Student: What surface does this antibody Fv cover on YML108W, an uncharacterized protein from Saccharomyces cerevisiae?

The target is: SKSNTYRMLVLLEDDTKINKEDEKFLKGKPGKMHEFVDELILPFNVDELDELNTWFDKFDAEICIPNEGHIKYEISSDGLIVLMLDKEIEEVVEKVKKFVEENN

The starting design is: VH: QVQLVQSGAEVKKPGASVKVSCKASGYTFTYYNIHWVRQAPGQGLEWMGYINPNSGDTKYAQNFQDRVTMTRDTSISTAYMELSRLRSDDTAVYYCAREWSYGGFGRGMDYWGQGTTVTVSS VL: DIVMSQSPSSLSASVGDRVTITCKSSQSLSSELGLQNYLAWYQQKPGKSPKLLIYWASFLQSGVPDRFSGSGSGTDFTLTISSLQPEDFATYYCQQSYDGVTFGQGTKLEIK

Structure prediction before any mutation:
């Protein structure tokens, strides 16, 4: 295929908590140490926006909402997703891998 | 099939309060923040705040902080906005809107209620 | 508060024209890693609720025609309609969600 498939880089952050009530943590924070954990290939391409939305609706419900305040991600339009977990939920990395494998 | 259905039009006197409801259907209510946005006649959109239906946490725009209360009842998938000490310049259409906000903040307000007209006159 | 300034305030154009509307924020809307920007575009017709067109500056909302596109980063953003259709005459708003929510003042697109 000539499709540009989305890929997810999984990173662990040292001291960042993500919480909507603590939105100040989303702004102007000094550089953070990140540990690269894995790269996961997702089952949709950059031009499949409906698939991206559907996949992330399920991902958010099963992974992100239960860990609200400890996990965040950013998505580029050119096929890159960066998922950041703090060290308090390091064990969730395996759940992410299983989710991706089961929803591929 | 996603719907946000708001309560009907209200006519109020200055000094009164109004409580507008927003009943959600066709999706999991607790996965989306509910925003309230108003629009005075001939004017643009003015954000009032949001509520996270899962936690009940709220964030209010500074202009409304001391007059607005946003609540929800998850058992009936309904959000509420109450605005107190009404003035004539509170006359506007009041909208509720949902926004996916977990994992990646701010996907935009993808579904809106039909709007509730609130008229404040003496 | 983050101020959102749209330009122009109103615009006249013909069916088939290419139209651009700009939006400038008083501070950067870029995400921590710079992969996305917390800016959305909405279309509103008289008597109707707003309709989401673009989120994260450049992501097209489901069901929105691909003649609509969004671009920009940081503080400067553009909504482009590549070939105007009769149903595109409306008022357009940009909206930041980096810190709270602020809407631009709107751009009214009228038929020439």
């Amino acid at each position: 295929s000539k499709s540009n498939t989305y890929r997810m880089l999984v990173l662990l952050e040292d001291d960042t908590k993500i919480n909507k009530e603590d939105e100040k943590f989303l702004k102007g924070k000094p550089g953070k140490m990140h540990e690269f954990v894995d790269e996961l290939i997702l089952p949709f391409n950059v031009d499949e926006l409906d698939e991206l939305n559907t996949w992330f609706d399920k991902f958010d419900a099963e992974i992100c909402i239960p860990n609200e305040g400890h996990i965040k991600y950013e998505i580029s339009s050119d096929g890159l997703i960066v998922l950041m977990l703090d060290k308090e939920i390091e064990e969730v990395v395996e759940k992410v891998k299983k989710f991706v494998e089961e929803n591929n | 099939q996603v719907q946000l259905v708001q309560s009907g039009a209200e006519v109020k006197k200055p000094g009164a309060s109004v409580k507008v409801s927003c009943k959600a259907s066709g999706y999991t209510f607790t996965y989306y923040n509910i925003h309230w946005v108003r629009q005075a006649p001939g004017q643009g959109l003015e954000w009032m705040g949001y509520i996270n239906p899962n936690s009940g946490d709220t964030k209010y725009a500074q202009n409304f902080q001391d007059r607005v209360t946003m609540t929800r009842d998850t058992s009936i998938s309904t959000a509420y906005m109450e605005l107190s000490r009404l003035r004539s310049d509170d006359t506007a259409v009041y909208y509720c809107a949902r926004e996916w906000s977990y994992g990646g903040f701010g996907r935009g307000m993808d579904y809106w209620g039909q709007g509730t007209t609130v008229t404040v006159s003496s | 508060d983050i101020v959102m300034s749209q330009s122009p305030s109103s615009l006249s154009a013909s069916v088939g024209d290419r139209v651009t509307i700009t939006c400038k924020s008083s501070q950067s809307l870029s995400s921590e890693l710079g992969l996305q920007n917390y800016l959305a575009w909405y279309q509103q017709k008289p008597g109707k609720s707003p309709k989401l067109l673009i989120y994260w500056a450049s992501f097209l909302q489901s069901g929105v025609p691909d003649r609509f596109s969004g671009s920009g980063s940081g503080t400067d953003f553009t909504l482009t309609i590549s070939s105007l259709q009769p149903e595109d005459f409306a008022t357009y708003y940009c909206q930041q969600s980096y810190d709270g929510v602020t809407f631009g003042q709107g751009t009214k697109l009228e038929i020439k």

Tutor: It covers a helical stretch bearing acidic D57 and D60, and a strand running from K72 to S76. CDR-H3 reaches both, while CDR-L1 lies against E74 and the hydrophobic L80, V82 and M84. H: and L: mark the heavy and light chains, each numbered sequentially, and unprefixed residues belong to the target. All structures and outcomes here are model predictions, so experiments could show something different.

Student: What do H:S101→G and H:F105→N do in CDR-H3?

Tutor: Predicted affinity is slightly higher, and this mutant becomes the baseline. The serine only grazes K20, and the glycine has no lasting contact. The phenylalanine rests against K20, whereas the asparagine lies against Y73 and hydrogen-bonds to its backbone. A small amide plausibly suits an exposed strand backbone, though either mutation could account for the gain.

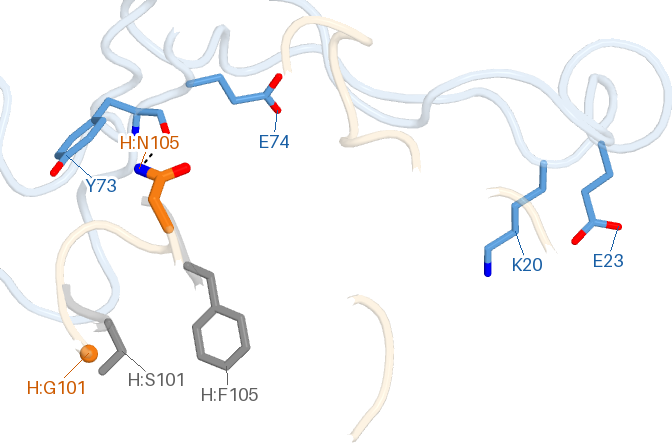
H:F105→N and H:S101→G are shown with old side chains in gray, new ones in orange, and target K20, E23, Y73 and E74 in blue. These views use one predicted model apiece and draw its polar contacts as dashes; a bond that most other predictions lack is treated as absent in the text.

Student: How about H:Y31→M in CDR-H1 with L:L60→V in CDR-L2?

Tutor: That probably underperforms in silico, so the baseline stays. Methionine keeps the tyrosine's contacts with A61 and I65 and adds D60, while valine, like leucine, hardly reaches L49. Elsewhere, L:Y55 loses its hydrogen bond to N53 and L:F59 leaves I75, which may outweigh the added contact.

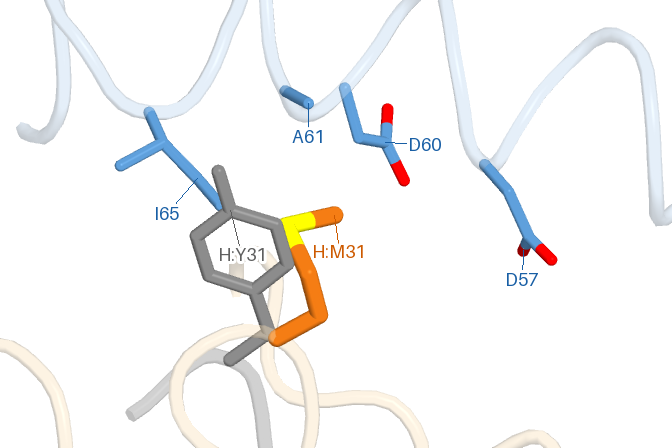
H:Y31→M is shown with target D57, D60, A61 and I65.

Student: And L:S31→H in CDR-L1 with L:F59→L in CDR-L2?

Tutor: The mutant ranks far lower and is dropped. In the baseline, the serine hydrogen-bonds to E74 and the phenylalanine covers I75, S76 and S77. The mutant cannot be placed reliably on the target, so its contacts are unknown. Histidine may crowd the serine's site, or leucine may cover the strand less well than a flat ring.

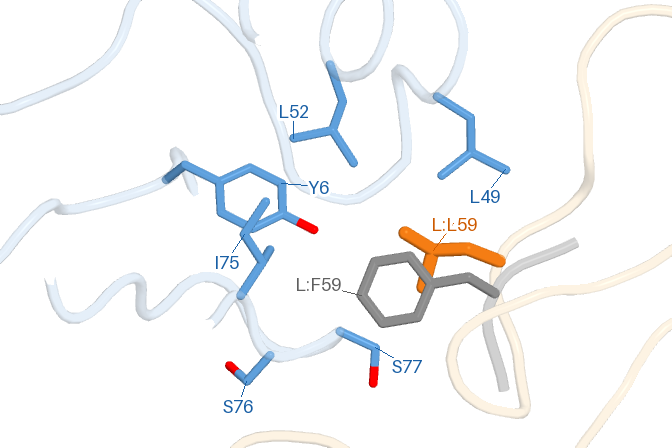
L:F59→L is shown with target residues including L49, I75, S76 and S77.

Student: What happens with H:R107→H, L:S31→R and L:Y55→E?

Tutor: The modelled interaction gets far weaker, and none of them is kept. They replace a CDR-H3 salt bridge to D57, the serine's hydrogen bond to E74 and a framework hydrogen bond to N53. No dependable binding arrangement emerges. Disturbing these polar contacts together may be too much, and glutamate could be unwelcome near the acidic helix.

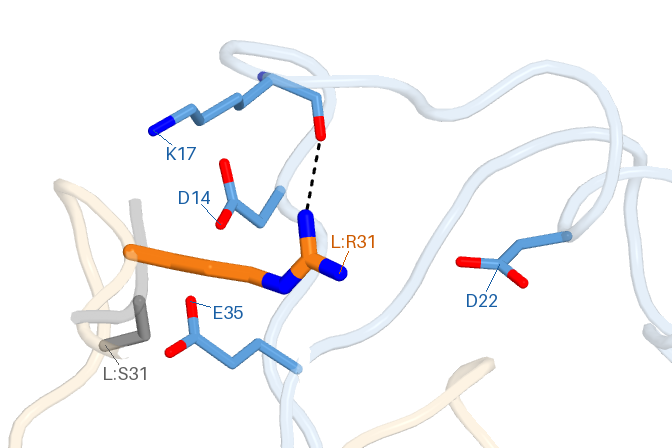
L:S31→R is shown with target D14, K17, D22 and E35, with the old binder overlaid on the new pose.

Student: What does L:S58→D do alone?

Tutor: It is predicted to bind more tightly and joins the baseline. This CDR-L2 serine only brushes S77, but aspartate hydrogen-bonds to it, and neighboring L:F59 gains contact with L49. The carboxylate's extra reach probably helps secure this edge of the interface.

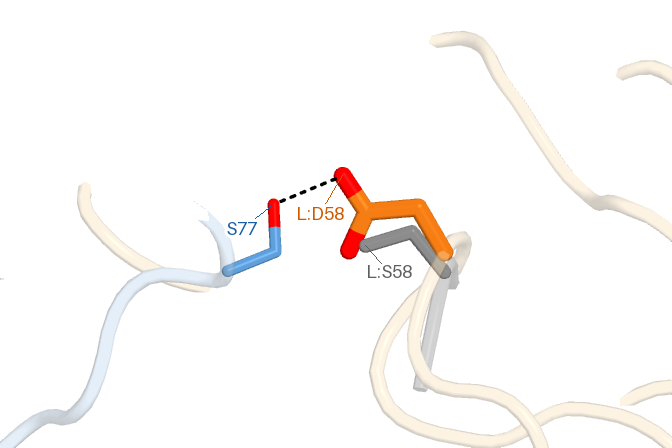
L:S58→D is shown with target S77.

Student: What about H:W100→I in CDR-H3 with L:D58→L?

Tutor: Predicted affinity is about the same, so the baseline stands. Tryptophan lies against D57 and D60 and hydrogen-bonds to D60, while isoleucine scarcely meets D57. Leucine touches S77 without the aspartate's hydrogen bond. New heavy-chain contacts with E23 and K20 may offset those losses.

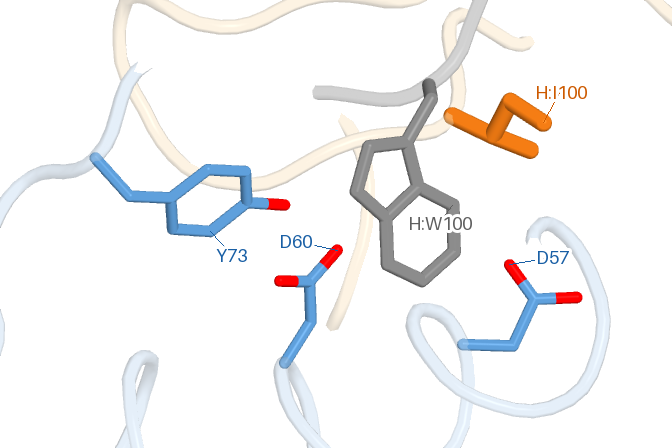
H:W100→I is shown with target D57, D60 and Y73.

Student: Suppose H:G103→R in CDR-H3 comes with L:E32→S and L:Q36→G in CDR-L1?

Tutor: That ranks lower and is not carried forward. Arginine forms salt bridges with D22 and E68 in place of glycine's backbone hydrogen bond to Y73. L:S32 keeps the backbone bond to E74 but trades the K72 salt bridge for hydrogen bonds to the K27 and G28 backbone. L:G36 gives up most of glutamine's contact with E74 and I75. The new contacts apparently fail to repay a looser hold on the strand.

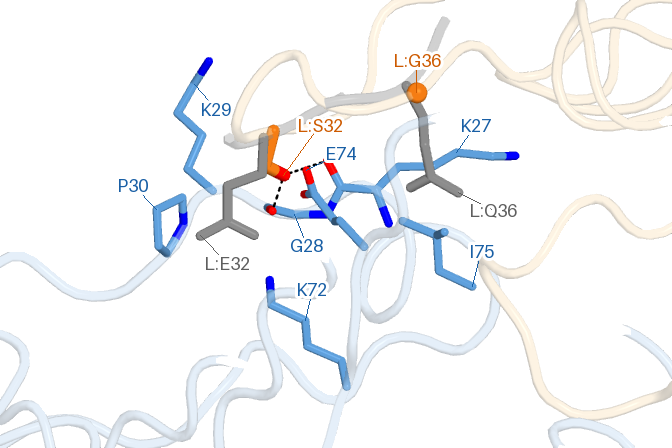
L:E32→S and L:Q36→G are shown with target residues including K27, G28, K72, E74 and I75.

Student: How does H:Y102→I fare?

Tutor: It ranks about level, and the baseline keeps tyrosine. The ring sits against I65 and E68, whereas isoleucine meets I65 and D60. Both offer I65 a hydrophobic surface, which suggests that this CDR-H3 position does not need an aromatic ring.

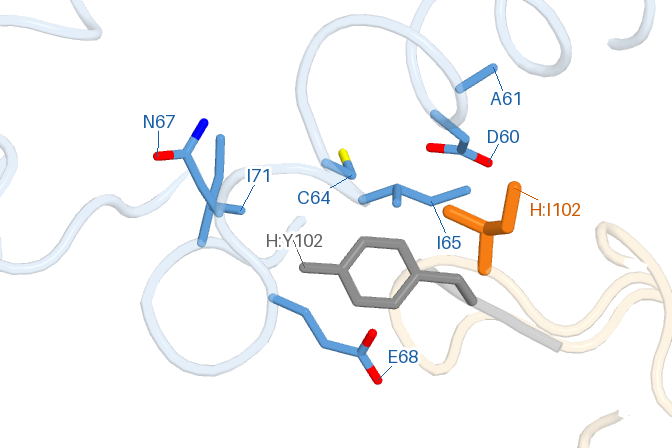
H:Y102→I is shown with target residues including D60, I65 and E68.

Student: And H:G103→P with L:N37→D in CDR-L1?

Tutor: Predicted affinity is far lower, so both are discarded. The baseline glycine bonds to Y73 through its backbone, and the asparagine has no persistent target contact. The mutant's placement is too uncertain to read. Proline restricts the backbone and lacks an amide hydrogen, so it may distort CDR-H3, but the added negative charge could also matter.

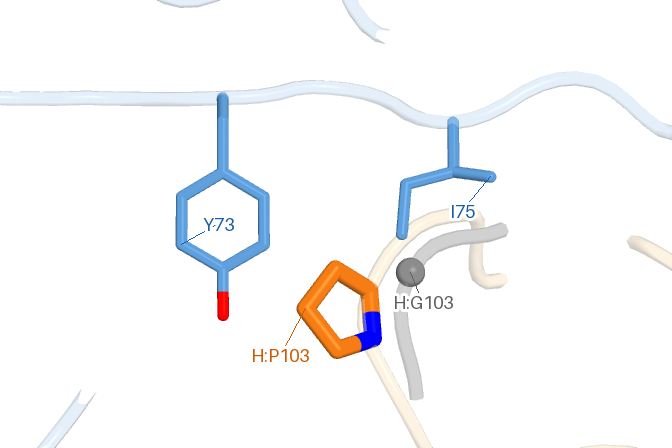
H:G103→P is shown with target Y73 and I75, with the old binder overlaid on the new pose.

Student: What if H:G103→R and L:Q36→G are combined with H:N105→L?

Tutor: This mutant is predicted to bind far more weakly, and the baseline holds. The original glycine and glutamine both engage the strand, although H:N105 has no steady contact in the current baseline. Without a trustworthy mutant structure, contacts cannot explain the size of the drop. Both mutants pairing H:G103→R with L:Q36→G rank lower, but neither separates their effects.

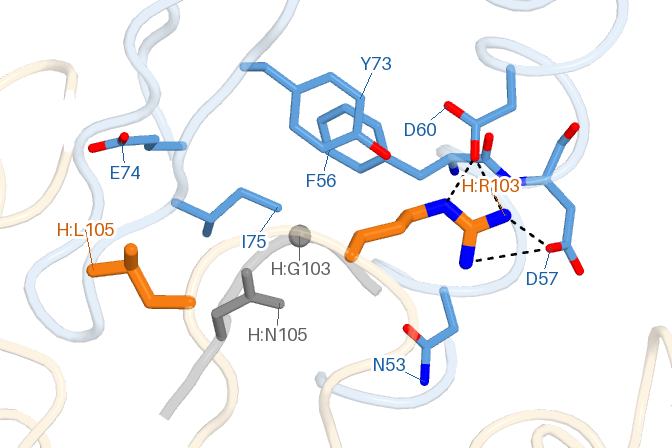
H:G103→R and H:N105→L are shown with target residues including D57, D60, Y73 and E74, with the old binder overlaid on the new pose.

Student: What comes of H:Y31→I with H:G103→V?

Tutor: The modelled interaction is essentially unchanged, and neither is adopted. Isoleucine retains I65 but loses A61. Valine rests against E68 instead of bonding to Y73, while H:Y102 and H:N105 pick up contact with Y73. Glycine therefore seems replaceable here, perhaps when its neighbors take over on the strand.

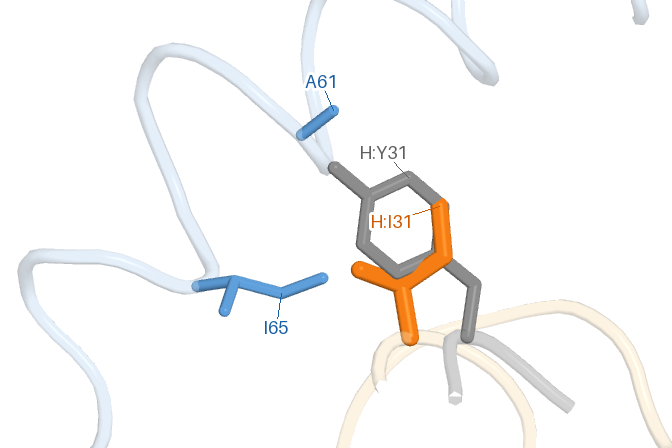
H:Y31→I is shown with target A61 and I65.

Student: How about H:N52→H in CDR-H2?

Tutor: It performs about equally in silico, leaving the baseline as it is. Asparagine has no stable target contact, whereas histidine leans against K24. The binder shifts and H:D57 forms a salt bridge with K24, but L:F59 loses L49. The gains and losses may cancel.

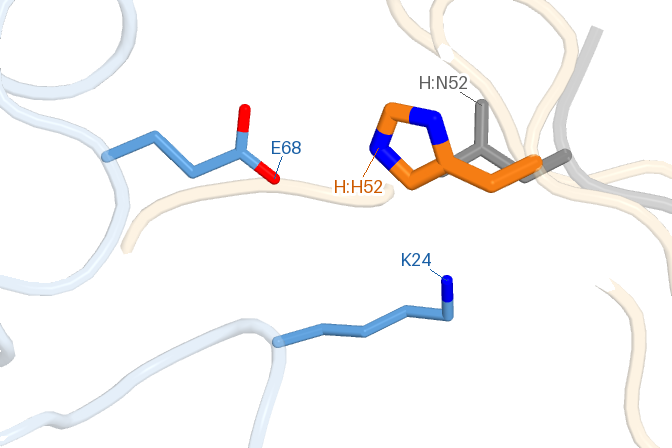
H:N52→H is shown with target K24 and E68.

Student: What about H:W100→K and H:R107→N, with L:D99→Q in CDR-L3?

Tutor: Predicted affinity hardly moves, and the baseline is retained. Lysine exchanges tryptophan's D57 and D60 contacts for a hydrogen bond to N53. Asparagine loses arginine's bonds to N53 and D57, and glutamine meets E23 where aspartate only skims K27. With H:Y32 now hydrogen-bonding to D57, both of the arginine's partners have substitutes, which may explain the tolerance.

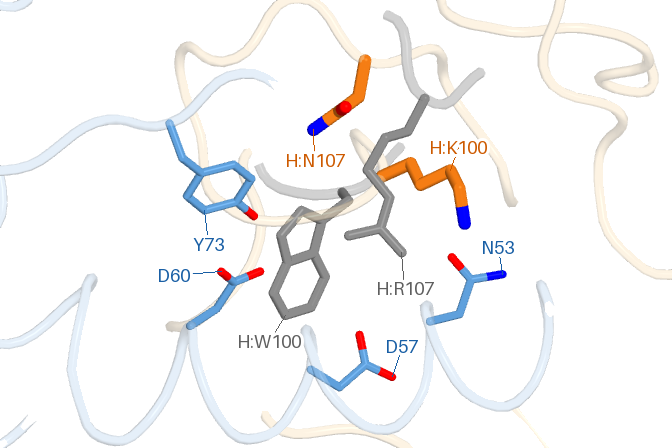
H:W100→K and H:R107→N are shown with target N53, D57, D60 and Y73.

Student: And H:Y32→K in CDR-H1 with H:E99→L and H:W100→A in CDR-H3?

Tutor: This mutant outperforms the baseline in silico and replaces it. Tyrosine only grazes D57, but lysine forms a salt bridge with it. Neither glutamate nor leucine at H:99 has a steady target contact, and alanine gives up the tryptophan's contacts. The binder shifts, and H:Y102 gains a hydrogen bond to E68. Adding a positive charge and removing a negative one plausibly suits the acidic helix, though no single mutation can take the credit.

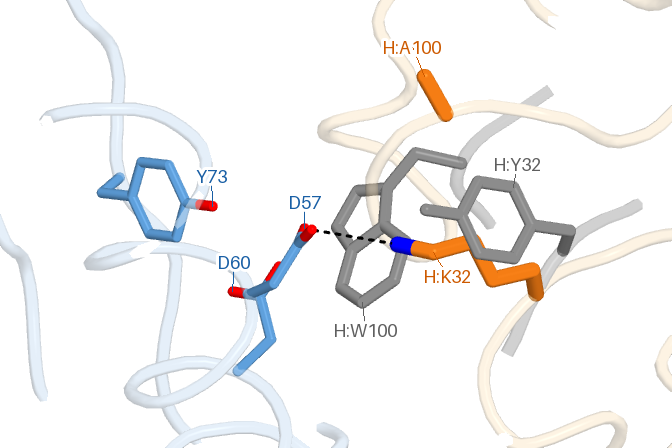
H:W100→A and H:Y32→K are shown with target D57, D60 and Y73.

Student: Which design ranks highest overall?

Tutor: That one, which ranks far higher than the start and has a confidently predicted interface. It carries H:Y32→K, H:E99→L, H:W100→A, H:S101→G, H:F105→N and L:S58→D.

Its sequence is: VH: QVQLVQSGAEVKKPGASVKVSCKASGYTFTYKNIHWVRQAPGQGLEWMGYINPNSGDTKYAQNFQDRVTMTRDTSISTAYMELSRLRSDDTAVYYCARLAGYGGNGRGMDYWGQGTTVTVSS VL: DIVMSQSPSSLSASVGDRVTITCKSSQSLSSELGLQNYLAWYQQKPGKSPKLLIYWADFLQSGVPDRFSGSGSGTDFTLTISSLQPEDFATYYCQQSYDGVTFGQGTKLEIK

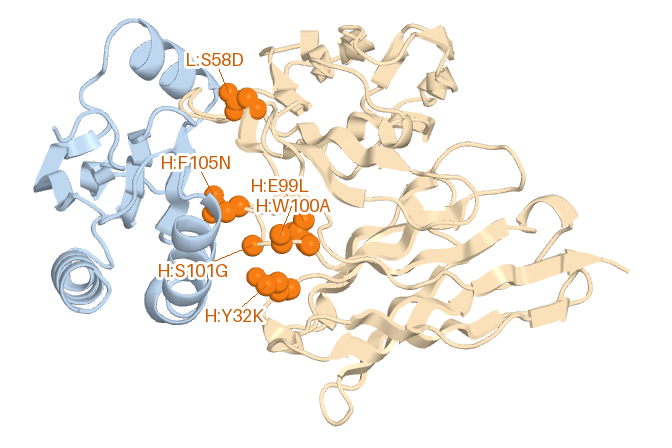
The whole final complex is shown with the target in pale blue, the binder in pale orange, and side chains that differ from the start as orange spheres.

Student: So what does this target want from a binder?

Tutor: The predictions favor positive or hydrogen-bonding side chains facing the helix, with H:K32 and H:R107 at D57 and L:Y55 at N53. Along the strand they favor polar partners: H:N105 at Y73, L:E32 at K72, and small L:S31 with L:Q36 at E74. L:L33, L:L35, L:W56 and L:F59 supply hydrophobic cover around I75, L80, V82 and M84, while tyrosine or isoleucine at H:102 covers I65. A hydrogen-bond acceptor reaching S77, L:D58, is the only gain traced to a single mutation, and a bulky ring at H:100 appears dispensable.

The predictions argue against large side chains at L:31, proline or arginine at H:103, trimming L:Q36 or L:F59, and glutamate at L:55, although each warning comes from combined mutations. Overall, they favor preserving the hold on the strand while complementing the helix's negative charge.